# A minibinder for a PC4 C-terminal domain protein

The surface this binder covers is a largely nonpolar patch, formed by one face of a helix and the strands beside it. It belongs to the target, a transcriptional coactivator p15 (PC4) C-terminal domain-containing protein from Paracoccaceae.

Target sequence: MIELGTIRKNAREEIRFTVETFKGVELVNARVWYLHASGEYRPGRQGIAFRLELLGEVLEALGKARKAVLQ

Starting minibinder, 87 residues: QSAAVVAALIAISLLYRLTGGRIFRNMPESRLRRLAREVGLSVDVVERFIRRLQEAAEEAEEEPEEDEGPGGFQTRVVEEFLREESQ

A model of the two together, with the target as the first chain:
Amino acid sequence: MIELGTIRKNAREEIRFTVETFKGVELVNARVWYLHASGEYRPGRQGIAFRLELLGEVLEALGKARKAVLQ
Amino acid sequence: QSAAVVAALIAISLLYRLTGGRIFRNMPESRLRRLAREVGLSVDVVERFIRRLQEAAEEAEEEPEEDEGPGGFQTRVVEEFLREESQ
């Protein structure tokens, strides 16, 4: 597993980006992790995964989407 | 091409899933039209896809589960939507 980055979502949640291998395929996983009562973060249901080879096109689409949604 | 459409749907899915759908609730139509144009999809396709994401979120409901793997190569919703659109 390769950690790509972490973004603070709010006081109890963070967004983690990783590259994970599943059955021989590399996937980008973008997922919300939440602070459990135990004091540890655990993966939540908010997130998606997609093939690493699509990352460039997804980034391009997100750049376009960002322009549309932030103005 | 199919890859560009898939990437656009994944990007929308990512925005939806990471915000719990909040980014799309009450989105003005002018902004929705701009989003569709920027990602290369028709407004109709974007609207139907967002509705499908809302439906999927309602079915999936609650509890976080520990995920041993990401589960498929793309979200199930994206794959099913594209399959229906191709018919």
């Amino acid at each position: 597993m390769i950690e790509l980055g972490t973004i603070r979502k709010n006081a109890r949640e963070e967004i983690r980006f990783t590259v994970e291998t599943f059955k021989g395929v590399e996937l980008v996983n973008a997922r919300v992790w939440y602070l459990h009562a135990s004091g540890e973060y655990r993966p939540g249901r908010q997130g998606i995964a997609f093939r690493l080879e699509l990352l460039g096109e997804v980034l391009e689409a997100l750049g376009k989407a960002r322009k549309a949604v932030l103005q | 091409q199919s890859a560009a459409v898939v990437a656009a749907l994944i990007a929308i899915s990512l925005l939806y899933r990471l915000t719990g759908g909040r980014i799309f609730r009450n989105m003005p139509e002018s902004r929705l039209r701009r989003l569709a144009r920027e990602v290369g999809l028709s407004v109709d396709v974007v609207e139907r896809f967002i509705r499908r994401l809302q439906e999927a979120a309602e079915e999936a409901e609650e509890e976080p589960e520990e995920d041993e793997g990401p589960g498929g190569f793309q979200t199930r919703v994206v794959e099913e939507f594209l399959r229906e659109e191709s018919q």

Binder helix 1 lies across target Ile48, Phe50, Val58 and Leu62, and helix 2 covers target Ala65, Ala68 and Val69. Helix 4 and the loop before it meet the target's strands.

All structures here are computed, and every effect on binding is a judgment drawn from a predicted interface, with nothing measured. Each design is made from, and compared with, the best one so far, called the template.

## Helix 1 beside the strands

The first design carries S13A, and the predicted verdict is a greatly improved binder. Position 13, in helix 1, only grazes target Ile48 as either serine or alanine. Elsewhere, binder Gln74 gains contact with target Gln46, and binder Leu14 leaves target Leu62. These small shifts hardly explain the gain. Alanine favors helices and has no hydroxyl to satisfy, so it may steady helix 1 beside a nonpolar surface. S13A enters the template.

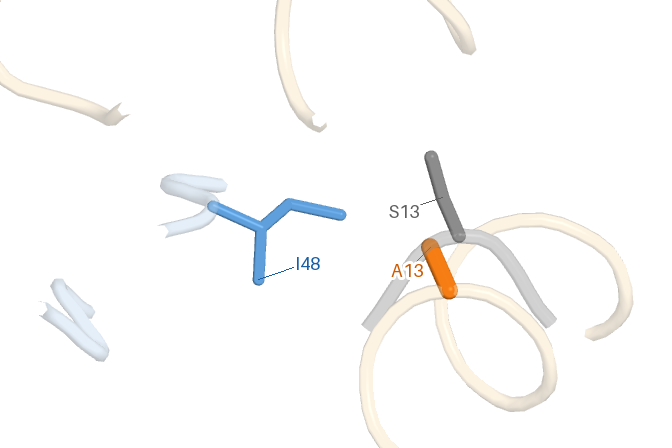
S13A beside target Ile48, with the old side chain in gray, the new one in orange and the target residue in blue. Dashes in these pictures mark polar contacts in a single prediction; the text counts only contacts that most of the models share.

## The strand edge and the end of the target helix

With G72W, predicted binding goes down. Binder Gly72, in the loop before helix 4, forms a main-chain hydrogen bond with target Gly47. Tryptophan finds no lasting contact, and the binder shifts: its Arg17 now bonds to the backbone of target Arg45 and Gly47, while its Ile10 and Leu15 lose nonpolar contacts. This close approach probably depends on glycine's small size and flexibility. The template keeps Gly72.

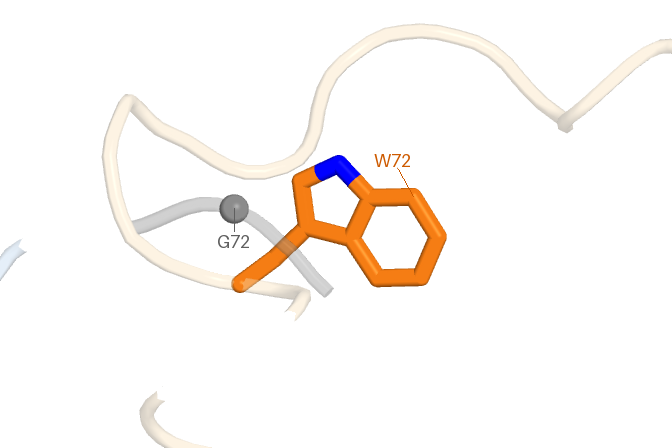
G72W, with the old binder laid onto the new pose and no target residue near enough to draw.

In the presence of R31H/Q74N, modelled binding appears unaffected. In binder helix 2, histidine rests on target Val69 as arginine does. In helix 4, the shorter Asn74 gives up glutamine's hydrogen bonds to target Gly47 and its contact with target Gln46. New contacts from binder Leu14 and Leu18 to target Ala30 may compensate, but the effects of the two edits cannot be separated. Neither is kept.

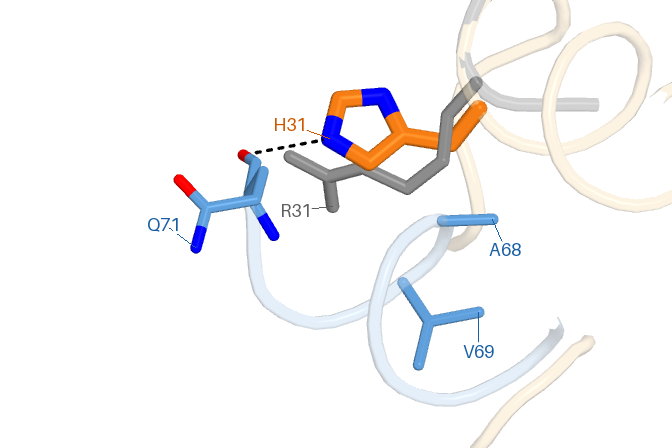
R31H near target Ala68, Val69 and Gln71.

The prediction for G72E suggests poorer binding to the target. Like tryptophan, glutamate loses the main-chain bond to target Gly47, finds no steady partner and comes with a shifted pose. Such different side chains giving the same result strengthens the inference that this loop position needs glycine. The edit is dropped.

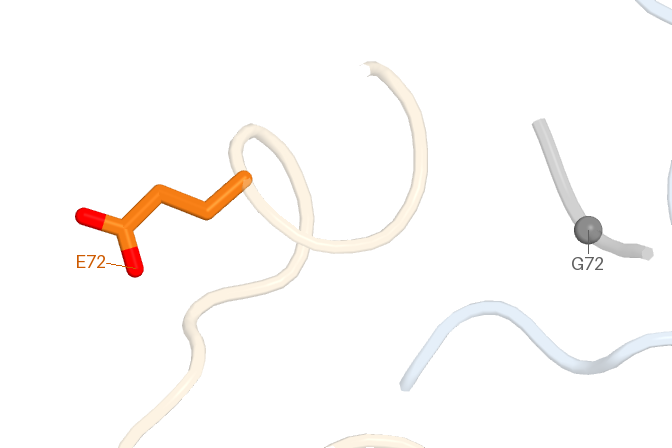
G72E, with the old binder overlaid on the new pose and no target residue within drawing range.

## The nonpolar face of helix 1 and its surroundings

For binding, the L18W/T75Q design is predicted to be severely impaired. In helix 1, Leu18 touches target Phe17, whereas tryptophan lies against target Ile7 and Ile15. In helix 4, Gln75 retains threonine's contacts with target Ile48 and Ala49 but loses its main-chain bond to target Gly47. Binder Gly71, Gly72 and Phe73 also lose backbone hydrogen bonds to the target. Either larger side chain could be prying this segment away, and both are discarded.

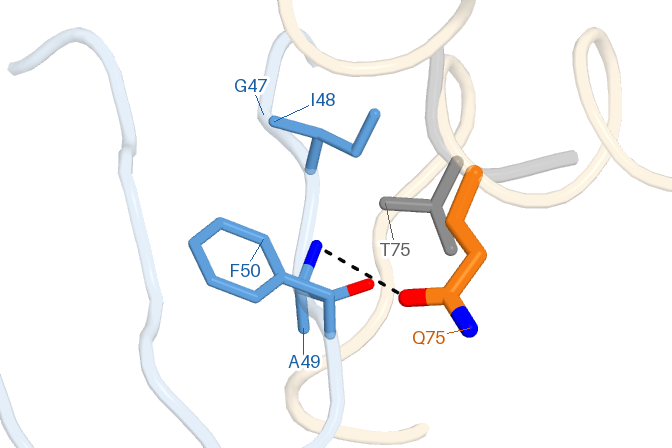
T75Q alongside target Gly47, Ile48, Ala49 and Phe50.

For L15F, the computed verdict is a much weaker binder. In the template, Leu15 of helix 1 sits against Ala65 and Val69 on the target helix. Phenylalanine keeps only the Val69 contact. A rigid ring probably fits poorly where two helices approach closely, so being hydrophobic is not enough. Leucine stays.

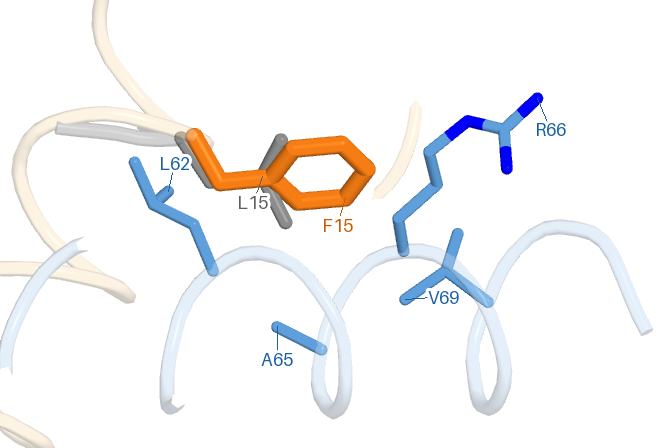
L15F facing target Leu62, Ala65, Arg66 and Val69.

With E47S/E65D, predicted binding goes up. Binder position 47, in helix 3, has no stable target contact before or after. In the binder's loop, Glu65 touches target Arg45, and the shorter aspartate lets go. Helix 1 also resettles, its Leu14 and Leu18 reaching target Ala30 as its Ile10 and Leu15 lose contacts. Similar rearrangements accompany earlier designs that bring no gain, so the contacts leave this result unexplained. Both edits join the template, with neither credited alone.

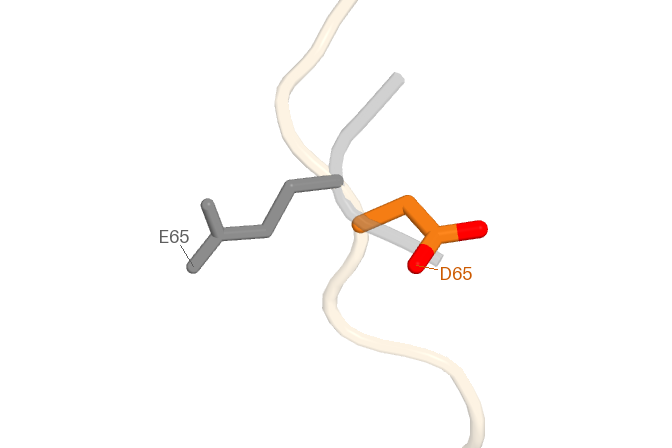
E65D, with the old binder superimposed on the new pose and no target residue close enough to show.

In the presence of R17G/L35R, modelled binding appears sharply diminished. Arg17 of helix 1 lies against target Gly47, a contact that glycine exchanges for a backbone hydrogen bond to target Lys9. Leu35 of helix 2 covers target Ala65 and Ala68, whereas arginine merely brushes the target helix. Glycine may loosen helix 1, and arginine brings charge to a nonpolar patch. Either could account for the loss, and neither is carried forward.

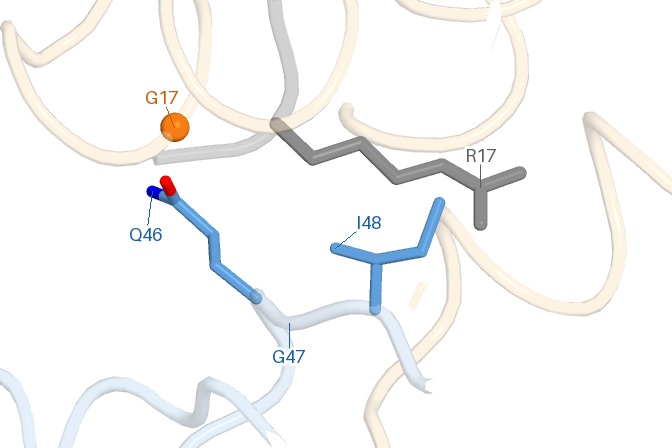
R17G near target Gln46, Gly47 and Ile48.

## The start of helix 4

Modelling Q74E suggests better binding to the target. In the current template, binder Gln74 only skims target Leu27, Ile48 and Ala49. Glutamate settles against target Gly47 and Ile48 and hydrogen-bonds with the Gly47 backbone, while binder Leu15 regains target Ala65 and Val69. A carboxylate accepts hydrogen bonds well, and a negative charge suits the first turn of a helix, so both properties may help seat this segment. Q74E is adopted.

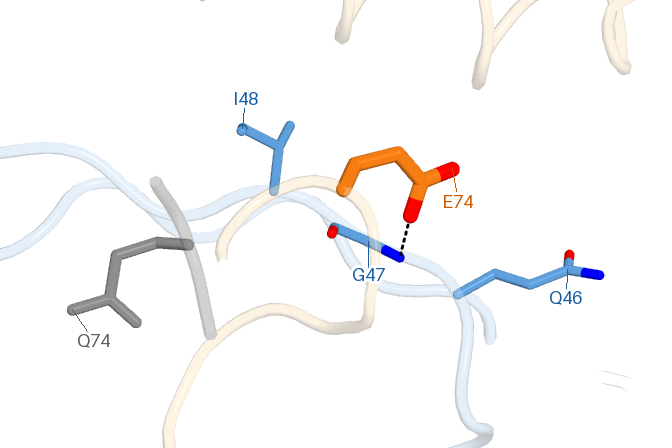
Q74E by target Gln46, Gly47 and Ile48, with the old binder laid onto the new pose.

## Helix 2 and the loop leading into it

In terms of binding, the E38W design is predicted to be greatly impaired. Glu38 of helix 2 lies along target Lys64 and Ala68. With tryptophan, the binder cannot be placed reliably, so its new contacts are unknown. A flexible acidic side chain plausibly suits the lysine's neighborhood better than a bulky ring does. The template retains Glu38.

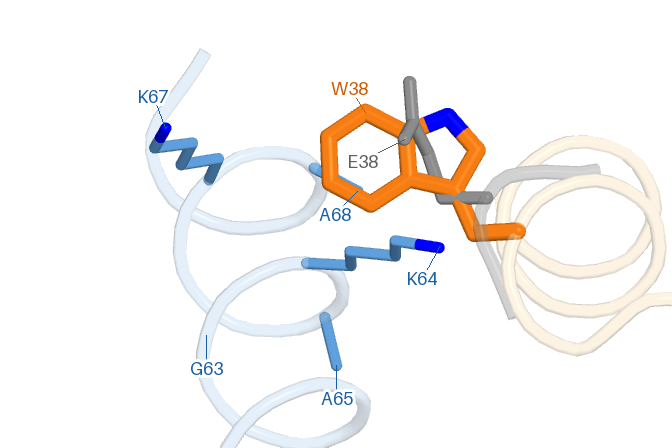
E38W with target Lys64, Ala65, Lys67 and Ala68.

Next is G20D, and the predicted verdict is an improved binder. Gly20, in the loop after helix 1, has no persistent target contact. Aspartate reaches target Lys9 and forms a salt bridge, leaving the other contacts as they are. The likely benefit is a charge pair added at the rim without disturbing the nonpolar center. G20D goes into the template.

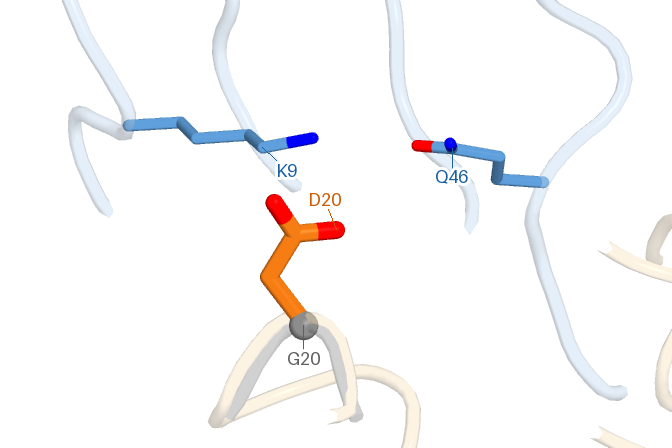
G20D with target Lys9 and Gln46.

With M27F, predicted binding stays put. Met27, in the same binder loop, makes no steady contact, while phenylalanine reaches target Val69. Binder Ile23, Arg31 and Leu35 already surround that valine, so there may be little left to bury. The edit is not retained.

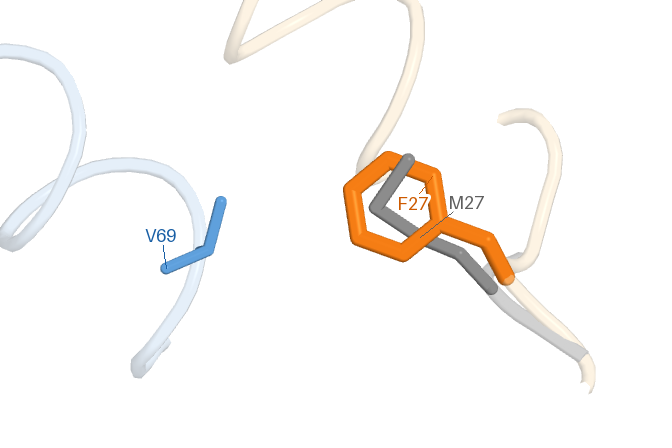
M27F next to target Val69.

## Back to the strand edge and the rim

In the presence of E74L, computed binding appears greatly diminished. Leucine, near the start of helix 4, loses glutamate's hydrogen bonds to target Gly47 and makes only glancing contact there and at target Ile48. Backbone bonds from binder Gly71 to target Arg31 and from binder Gly72 to target Gly47 also disappear. Asparagine, in the earlier paired design, loses this position's hydrogen bonds at no net cost, so leucine's penalty may come from its nonpolar character and the wider disturbance of the loop. Glu74 stays.

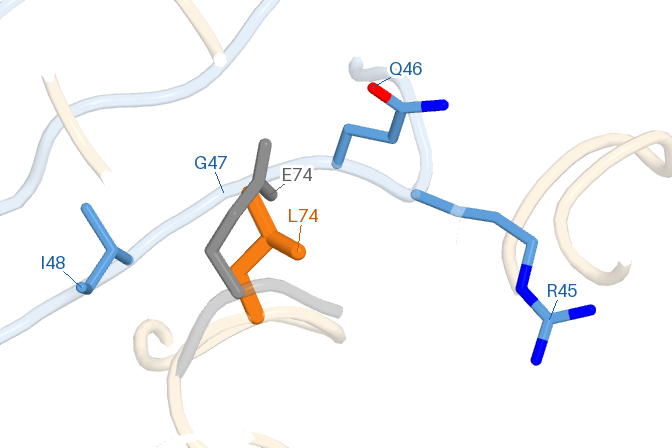
E74L beside target Arg45, Gln46, Gly47 and Ile48.

The calculation for A60I suggests essentially unchanged binding. Binder Ala60, in a loop, scarcely reaches target Arg45, and isoleucine makes fuller contact. A salt bridge also appears between binder Asp67 and target Arg31, while binder Arg34 loses a hydrogen bond to target Gln71. Contacts made by flexible loops may be worth little overall. The template keeps alanine.

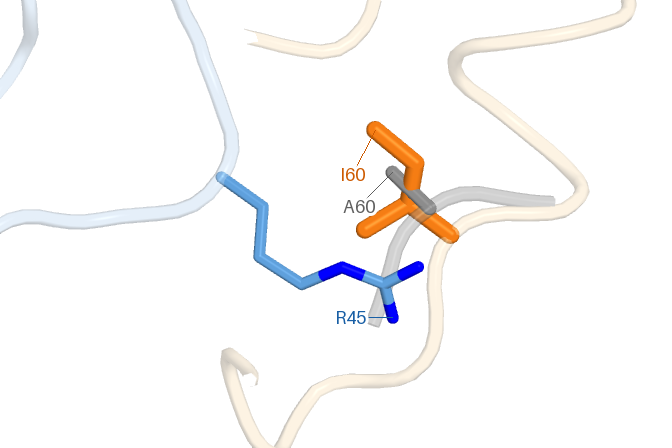
A60I next to target Arg45.

As for binding, the R31T design is predicted to be about the same. Binder Arg31, in helix 2, touches target Val69 and hydrogen-bonds to its backbone. Threonine keeps the contact but not the bond. Together with the earlier histidine, this suggests that several side chains can cover the valine adequately. The edit is left out.

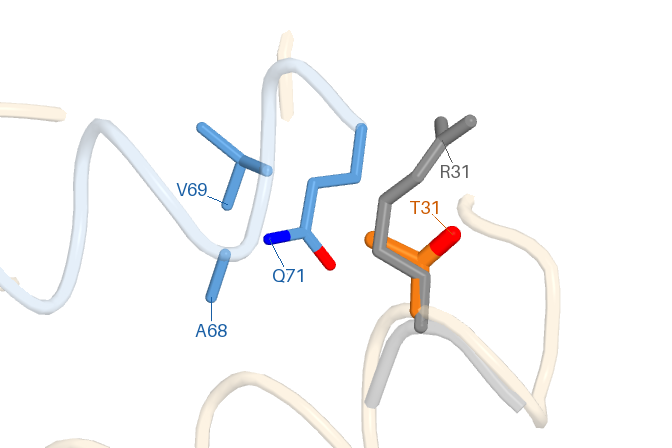
R31T near target Ala68, Val69 and Gln71.

For E62H, the computed verdict is an equivalent binder. Binder Glu62, in a loop, grazes target Arg45, and histidine instead brushes target Glu13, Tyr34 and Gly44. Neither side chain engages firmly, which probably explains the indifference. The template is unchanged.

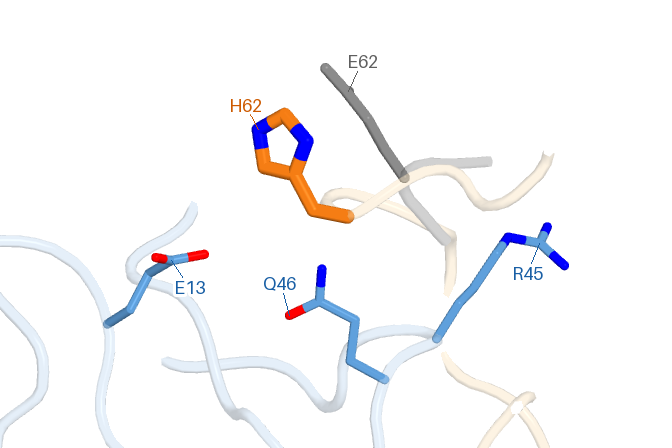
E62H with target Glu13, Arg45 and Gln46.

## The whole interface

The best design overall carries S13A/G20D/E47S/E65D/Q74E. It is predicted to bind far better than the starting design, and its interface is modelled with confidence.

Final sequence: QSAAVVAALIAIALLYRLTDGRIFRNMPESRLRRLAREVGLSVDVVSRFIRRLQEAAEEAEEEPDEDEGPGGFETRVVEEFLREESQ

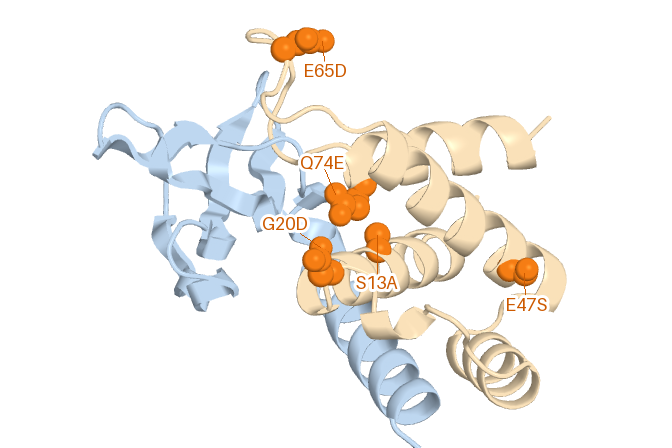
The final complex, with the target in pale blue, the binder in pale orange and the side chains that differ from the start as orange spheres.

The predictions favor a compact aliphatic face against the target's nonpolar patch: Ala7, Ile10, Ala11, Leu14, Leu15 and Leu18 on binder helix 1, with Leu35 and Val39 on helix 2. Alanine is strongly preferred to serine at binder position 13. They also favor a close backbone fit, in which binder Gly71 bonds to target Asn29 and Arg31, and binder residues 72 to 75 follow the target from Arg45 to Ala49. This segment does best with glycine at 72 and glutamate at 74.

At the rim, the predictions favor binder Asp20 opposite target Lys9 and binder Glu38 beside target Lys64. Binder Ser47 and Asp65 help when introduced together, for unclear reasons, while binder positions 27, 31, 60 and 62 tolerate the replacements tried.

The predictions argue against aromatic bulk at binder positions 15 and 38, a large side chain at 72 and leucine at 74. L18W/T75Q and R17G/L35R are also disfavored, though only as pairs. Overall, they favor preserving the close nonpolar fit and the backbone hydrogen bonds, then adding complementary charge at the edge.